Interviewer: The target is a hotdog fold thioesterase from Alphaproteobacteria: MSRIADGRFPQPPMAGMLGFHLVEVGYGTALFEGVAGPAHLNALGGVHGGFALALVDSACGCAGHSTLAAGEAYTTVETKANLTRPIPTDGTPVQCTGTVVTRGRKLIVVEAKLTLPDGKVAAVGTSTLIVL

The starting nanobody is: QVQLVESGGGLVQAGGSLRLSCAASESISSFYAMGWFRQAPGPEREFVATIRWRGGRTYYRNSVKGRFTISRDNAKNTVYLQMNNMKPEDTAVYYCAATNGLTTWAVDAFDYWGQGTQVTVSS

Predicted complex (target, then binder):
């Protein structure tokens, strides 16, 4: 049974605008999938780094969210990504998996990898979340 | 211990078809995704096709879309790859693989692998 289907993890509204969506949520994990197109290009003709950064941020936030107890809330303190490979614009999907590294009382540290279907990593990132 | 056993490989002429099977030693519903990778001469295995267990969504490498179809049979703990209109560039050792991780194609996140079955497409 998908944790998305029970309504606890709705699609983030910005995700649709940016061309990606939440696929699956586990405990301390989340998977997003997206497709870049012409609207995602930077001035140099490559996919804007913000697309990758937004995927990393979303996967990390959702992964951390999935560890919250009833009544807890969170906010993102930092998201960072290293862009290691170009993202295609030919309709090839990309996936971003967020995985909680440390779930403390107040701090959640999450890492993410953005991967291409050939198995190559296009971005790696981390995010720090604070439990409110 | 999880075991994955491939079968159905062999020699086929270009344009022909083969069907690969992969039987799992335990229920495939215990995995997040299962499917097929291949290795031609060279250093790395490449994604071919996977099926996400919950919901049954399929994923394909672009070069095989429309030619290959992945499917599953829960009662037999088996995943199949129907390969049609085969081309010489499809020649490779095909590996069945499975993961508990939330990914459908990241090679380094697949934890369980079969021994591989050779597929050769003659021109």
């Amino acid at each position: 049974m998908s944790r998305i289907a029970d309504g606890r993890f709705p699609q983030p509204p910005m995700a649709g605008m940016l061309g990606f969506h939440l696929v699956e949520v586990g405990y301390g994990t989340a998977l997003f999938e997206g497709v870049a197109g012409p609207a995602h290009l930077n001035a140099l003709g490559g996919v804007h780094g913000g697309f990758a950064l937004a995927l990393v941020d979303s996967a990390c936030g959702c992964a951390g969210h999935s560890t919250l107890a009833a009544g807890e809330a969170y906010t993102t303190v930092e998201t960072k990504a290293n862009l290691t490979r170009p993202i295609p614009t030919d309709g090839t999907p990309v996936q971003c998996t967020g995985t909680v590294v440390t779930r403390g009382r107040k701090l959640i540290v999450v890492e993410a990898k953005l991967t291409l279907p050939d198995g190559k990593v296009a971005a790696v990132g981390t995010s720090t979340l604070i439990v409110l | 211990q999880v075991q994955l056993v491939e079968s159905g490989g062999g020699l086929v002429q270009a344009g022909g078809s083969l069907r690969l099977s992969c039987a799992a030693s335990e229920s495939i519903s215990s995995f997040y995704a299962m499917g097929w990778f291949r290795q031609a001469p060279g250093p790395e295995r490449e994604f071919v096709a996977t099926i996400r267990w919950r919901g049954g969504r399929t994923y394909y490498r672009n070069s095989v879309k429309g030619r290959f179809t992945i499917s599953r049979d829960n009662a037999k703990n088996t995943v199949y790859l129907q390969m049609n209109n085969m081309k010489p560039e499809d020649t490779a050792v095909y590996y069945c693989a499975a993961t508990n991780g939330l990914t459908t194609w990241a090679v380094d996140a697949f934890d369980y692998w079969g021994q591989g079955t050779q597929v050769t497409v003659s021109s």

Designer: All structures and binding effects here come from computation rather than measurement.

Interviewer: Numbering each chain sequentially, binder Trp105 in CDR3 lies against target Pro93, Val94, Gln95, Thr115, Leu116 and Pro117, and hydrogen-bonds to Thr115 and the Leu116 backbone. Could phenylalanine in place of Trp105 weaken the interaction?

Designer: Yes, it likely weakens it greatly, so the starting design remains the current lead. The mutant has no reliably predicted binding position. Phenylalanine is aromatic too, but it is smaller and lacks the indole NH, so it probably sacrifices both surface coverage and hydrogen bonding.

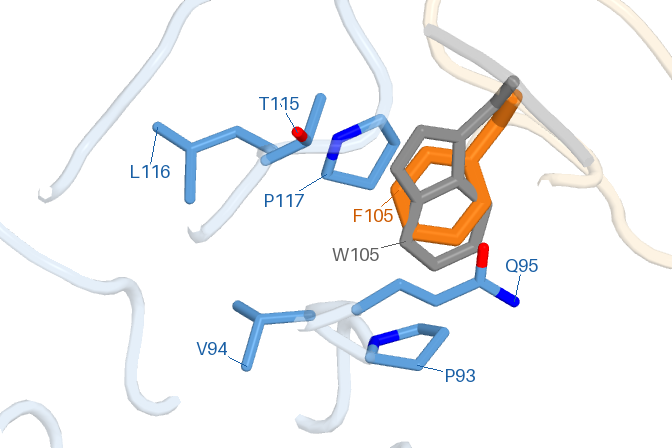
Phenylalanine (orange) in place of binder Trp105 (gray), with target Pro93, Gln95, Thr115, Leu116 and Pro117 among the residues in blue. Here and below, any dashes link polar atoms that lie close in one sampled model; the discussion ignores those that don't recur across predictions.

Interviewer: Binder Val107, also in CDR3, makes no lasting contact with the target. Does tyrosine in place of Val107 improve binding, or is it a liability?

Designer: Neither; it's predicted to be about neutral, and the edit isn't kept. Tyrosine finds no steady partner either, which may explain the tolerance. A salt bridge between binder Glu44 and target Lys120 disappears, apparently at little cost.

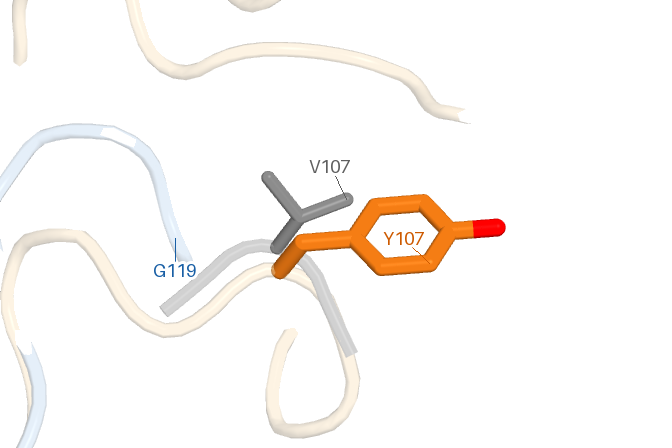
Tyrosine in place of binder Val107, with target Gly119.

Interviewer: In CDR2, binder Tyr59 hydrogen-bonds to target Glu33. Should I expect lysine in place of Tyr59 to leave binding intact, or change it?

Designer: Expect a large change for the worse, so tyrosine stays. The modelled complex becomes uncertain. Lysine could in principle pair with glutamate, but its flexible chain may be a poor substitute for a hydroxyl held out on a rigid ring.

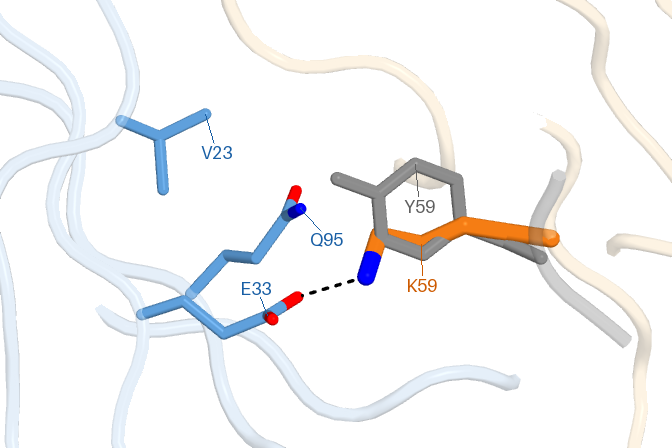
Lysine in place of binder Tyr59, with target Val23, Glu33 and Gln95.

Interviewer: Binder Arg54 in CDR2 touches target Met1 and forms a salt bridge with Glu24. What's the binding verdict on methionine in place of Arg54?

Designer: Unfavorable: weaker predicted binding, and the edit is dropped. Where this mutant sits is unclear. Methionine is long but uncharged, so losing the attraction to target Glu24 is a plausible cause.

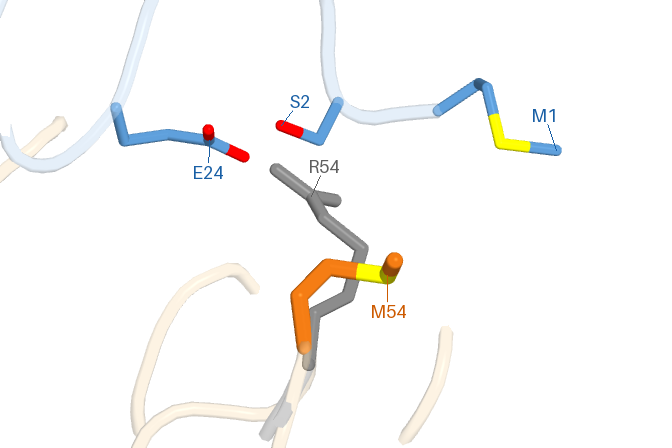
Methionine in place of binder Arg54, with target Met1, Ser2 and Glu24.

Interviewer: Binder Thr104 in CDR3 hydrogen-bonds to target Gln95 through both backbone and side chain. Could leucine in place of Thr104 weaken the interaction?

Designer: Yes, it likely weakens it severely, so threonine stays. No dependable arrangement emerges for the pair. Leucine removes the hydroxyl, and its extra bulk may also keep the backbone from approaching target Gln95.

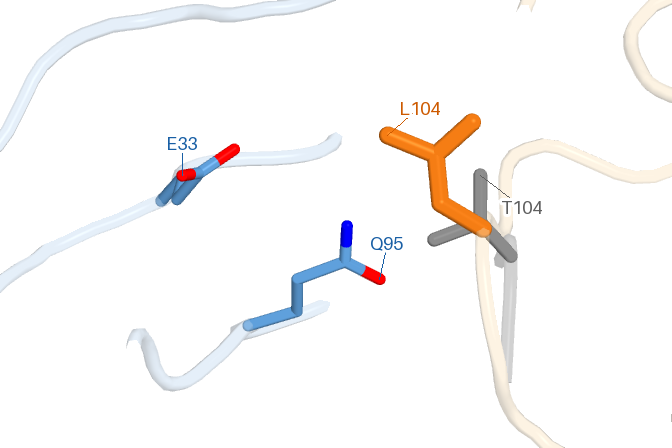
Leucine in place of binder Thr104, with target Glu33 and Gln95.

Interviewer: Back to binder Tyr59 and its hydrogen bond to target Glu33. Does arginine in place of Tyr59 improve binding, or is it a liability?

Designer: It's predicted to be a serious liability, and the current lead stands. The mutant can't be placed with confidence. Together with the lysine result, this suggests that a charge complementary to target Glu33 can't replace tyrosine's shape.

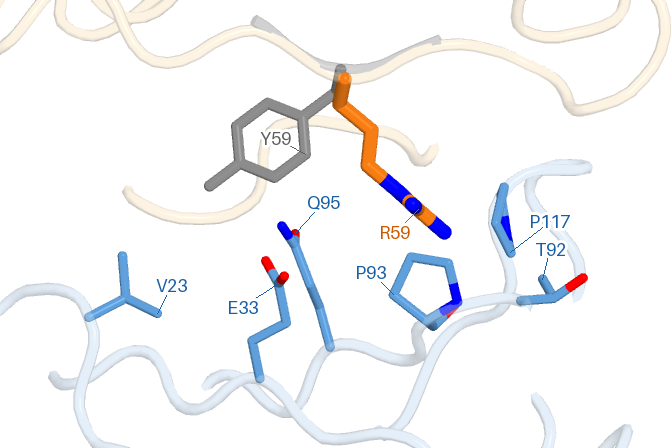
Arginine in place of binder Tyr59, overlaid on the earlier design's pose, with target Val23, Glu33, Pro93 and Gln95.

Interviewer: Binder Leu102 in CDR3 nestles against target Glu24, Val25, Thr29 and Ala30, with a backbone hydrogen bond to Thr97. Should I expect tryptophan in place of Leu102 to leave binding intact, or change it?

Designer: Expect it to change sharply for the worse, so leucine is retained. The new contacts are too uncertain to describe. The large, rigid indole probably can't fit the space that leucine occupies on these target strands.

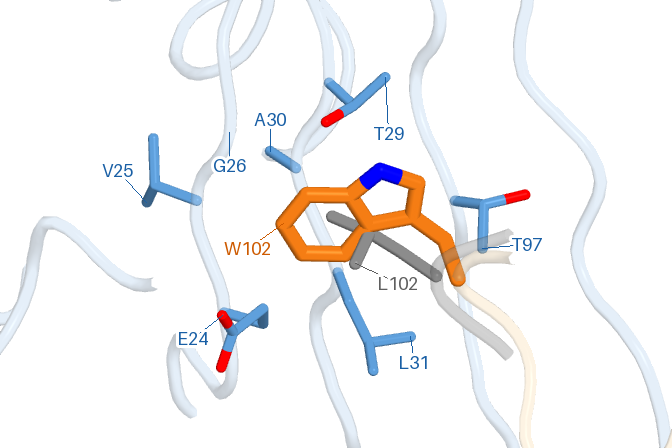
Tryptophan in place of binder Leu102, with target Glu24, Val25, Thr29, Ala30 and Thr97.

Interviewer: Binder Trp105 spans the target stretches Pro93 to Gln95 and Thr115 to Pro117. What's the binding verdict on leucine in place of Trp105?

Designer: Unfavorable: much weaker computed binding, so tryptophan stays. Again no trustworthy binding geometry appears. With both phenylalanine and leucine falling short, hydrophobicity alone seems insufficient; the site likely needs the broad ring and its hydrogen-bond donor.

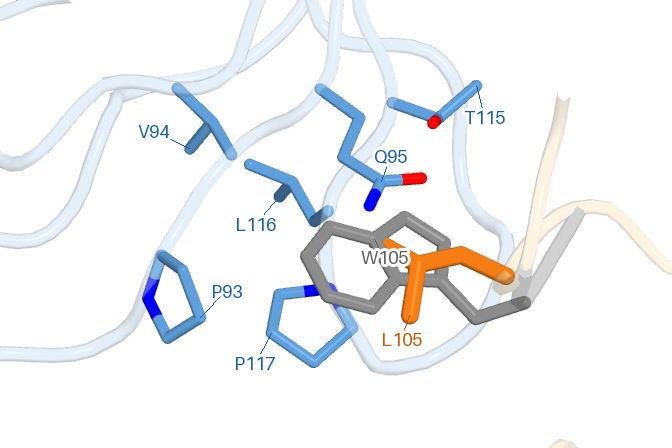
Leucine in place of binder Trp105, with target Pro93, Gln95, Thr115, Leu116 and Pro117.

Interviewer: In CDR1, binder Tyr32 rests against target Glu24 and Leu31. Could phenylalanine in place of Tyr32 weaken the interaction?

Designer: Unlikely; it should strengthen it greatly, and this mutant becomes the current lead. The ring touches the same target residues, while binder Arg52 gains a contact with target Val23. Perhaps the hydroxyl is costly to bury without a hydrogen-bond partner, and removing it lets the neighboring loops settle closer.

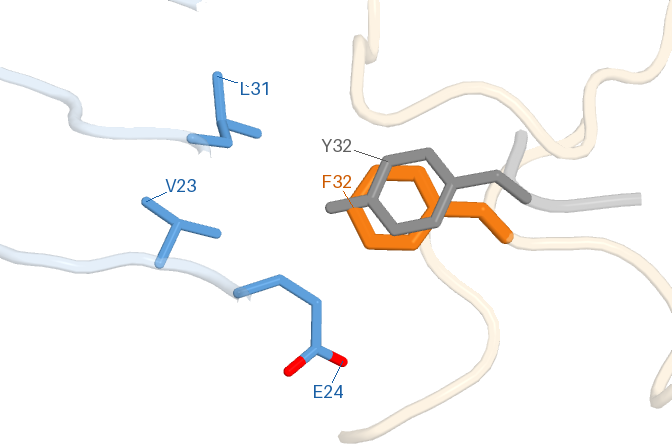
Phenylalanine in place of binder Tyr32, with target Val23, Glu24 and Leu31.

Interviewer: In the current lead, binder Tyr59 both hydrogen-bonds to target Glu33 and leans against it. Does arginine in place of Tyr59 improve binding in this setting, or is it a liability?

Designer: It's again a major predicted liability, and is discarded. The binder's placement is unresolved. The preference for tyrosine survives the CDR1 edit, probably because its ring and hydroxyl meet target Glu33 in a way that flexible, positive side chains don't.

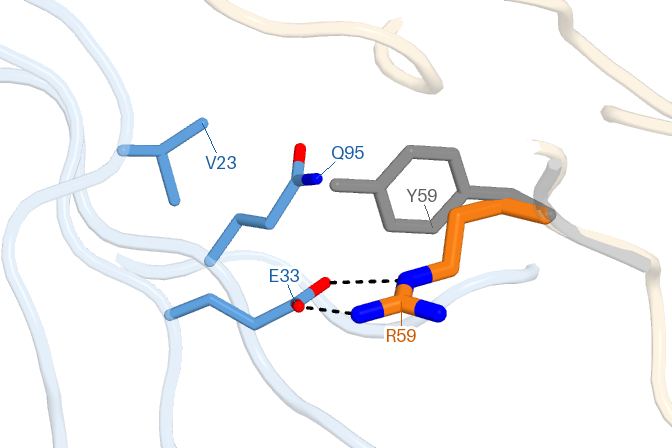
Arginine in place of binder Tyr59, with target Val23, Glu33 and Gln95.

Interviewer: Binder Arg52 in CDR2 now touches target Val23. Should I expect tryptophan in place of Arg52 to leave binding intact, or change it?

Designer: Expect a steep decline, so arginine stays. No convincing complex is predicted. A hydrophobic ring might seem to suit valine, but it may be too wide here, and the edit also removes a positive charge from a loop facing target glutamates.

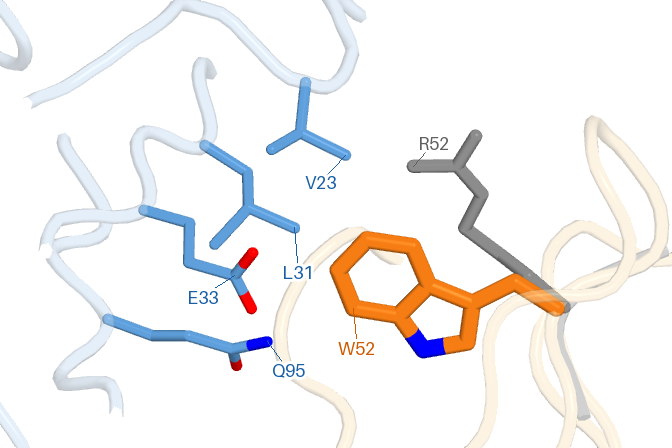
Tryptophan in place of binder Arg52, with target Val23, Leu31, Glu33 and Gln95.

Interviewer: Binder Leu102 now reaches target Leu31 as well as Glu24, Val25, Thr29 and Ala30, and keeps its backbone bond to Thr97. What's the binding verdict on valine in place of Leu102?

Designer: Unfavorable: far weaker modelled binding, leaving the current lead unchanged. Valine keeps the backbone bond and touches target Thr29 and Leu31, but loses Glu24, Val25 and Ala30. A new hydrogen bond from binder Arg52 to the target Val23 backbone doesn't compensate. Valine seems too short and tryptophan too large, implying a close size requirement.

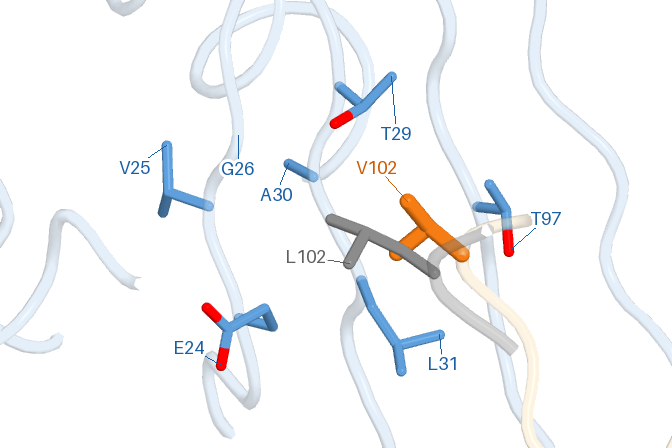
Valine in place of binder Leu102, with target Glu24, Val25, Thr29, Ala30, Leu31 and Thr97.

Interviewer: Binder Arg54 currently contacts target Ser2 and forms its salt bridge with Glu24. Could isoleucine in place of Arg54 weaken the interaction?

Designer: Yes, it likely weakens it a great deal, so the edit isn't kept. Isoleucine lies against target Met1 and Ser2, and binder Arg52 takes over the salt bridge with target Glu24. That apparently isn't equivalent, suggesting that it matters which position supplies the charge.

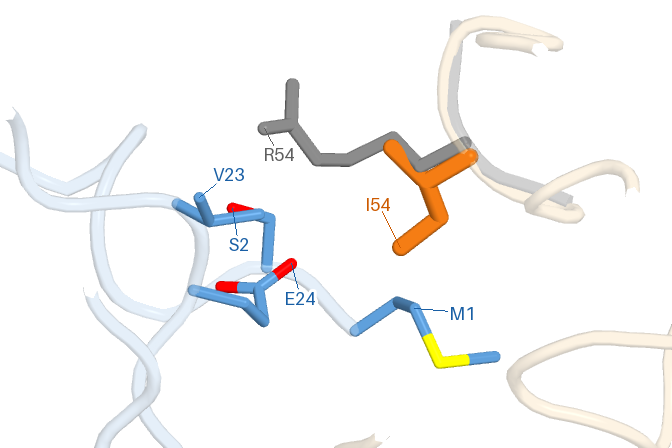
Isoleucine in place of binder Arg54, with target Met1, Ser2, Val23 and Glu24.

Interviewer: Binder Ala106 in CDR3 has no consistent contact with the target. Does leucine in place of Ala106 improve binding, or is it a liability?

Designer: It's predicted to improve binding, and joins Phe32 in the current lead. Leucine reaches target Thr115 and Gly119. The longer nonpolar side chain probably buries surface that alanine leaves uncovered, extending the patch held by binder Trp105.

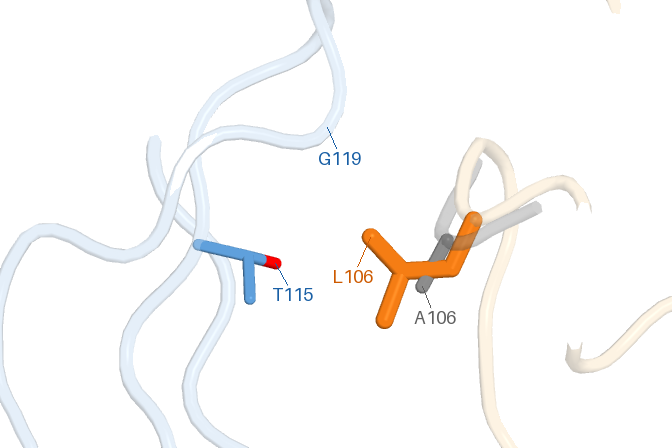
Leucine in place of binder Ala106, with target Thr115 and Gly119.

Interviewer: Binder Arg57 in CDR2 forms a salt bridge with target Glu33. Should I expect valine in place of Arg57 to leave binding intact, or change it?

Designer: Expect a change for the better; this mutant becomes the current lead. Valine has no persistent target contact, so the contacts don't explain the gain. Possibly the salt bridge barely repays the cost of ordering and desolvating arginine, while valine steadies the binder's local backbone.

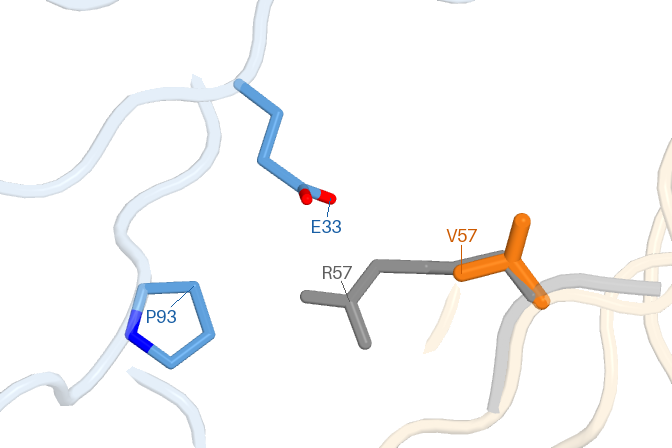
Valine in place of binder Arg57, with target Glu33 and Pro93.

Interviewer: Binder Arg54 now hydrogen-bonds to target Ser2 alongside its salt bridge with Glu24. What's the binding verdict on asparagine in place of Arg54?

Designer: Unfavorable: much weaker predicted binding, so arginine remains. Asparagine only grazes target Glu24, and binder Thr104 loses its backbone hydrogen bond to target Gln95. Methionine, isoleucine and asparagine all lack arginine's charge and full reach, which likely explains why each does worse.

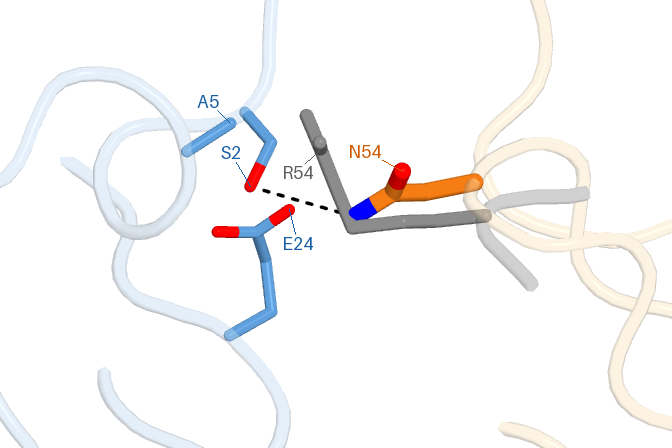
Asparagine in place of binder Arg54, with target Ser2, Ala5 and Glu24.

Interviewer: Which design comes out best overall?

Designer: The one with phenylalanine in place of Tyr32, valine in place of Arg57 and leucine in place of Ala106. Its interface is confidently modelled, and its predicted binding is far better than the starting design's.

Its sequence is: QVQLVESGGGLVQAGGSLRLSCAASESISSFFAMGWFRQAPGPEREFVATIRWRGGVTYYRNSVKGRFTISRDNAKNTVYLQMNNMKPEDTAVYYCAATNGLTTWLVDAFDYWGQGTQVTVSS

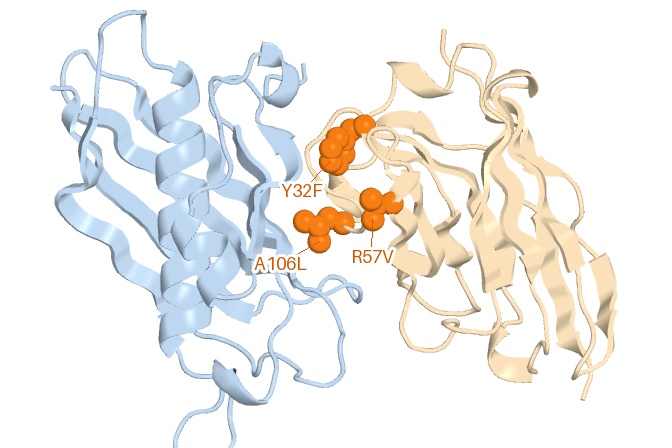
The final complex, with the target in pale blue, the binder in pale orange and the edited binder side chains Phe32, Val57 and Leu106 as orange spheres.

Interviewer: What does this target want from a binder?

Designer: The predictions favor a CDR3 closely fitted to the target's strands and adjoining loops. Binder position 105 needs tryptophan's broad, hydrogen-bonding ring around target Pro93 and Thr115 to Pro117. Binder 104 prefers threonine's small hydroxyl-bearing side chain at target Gln95, and binder 102 a leucine-sized hydrophobe around target Val25 and Ala30. Leucine at binder 106 adds packing at target Thr115 and Gly119.

In the other loops, they favor phenylalanine at binder 32 against target Glu24 and Leu31, arginine at binder 52 by target Val23, arginine at binder 54 for target Glu24, and tyrosine at binder 59 for target Glu33.

On the binder, they argue against shrinking Trp105, resizing Leu102, putting bulkier hydrophobes at Thr104 or Arg52, exchanging Tyr59 for a positive charge, or neutralizing Arg54. Each salt bridge needs its own judgment: the predictions favor keeping the one from binder Arg54, but giving up the one from Arg57 for a compact valine.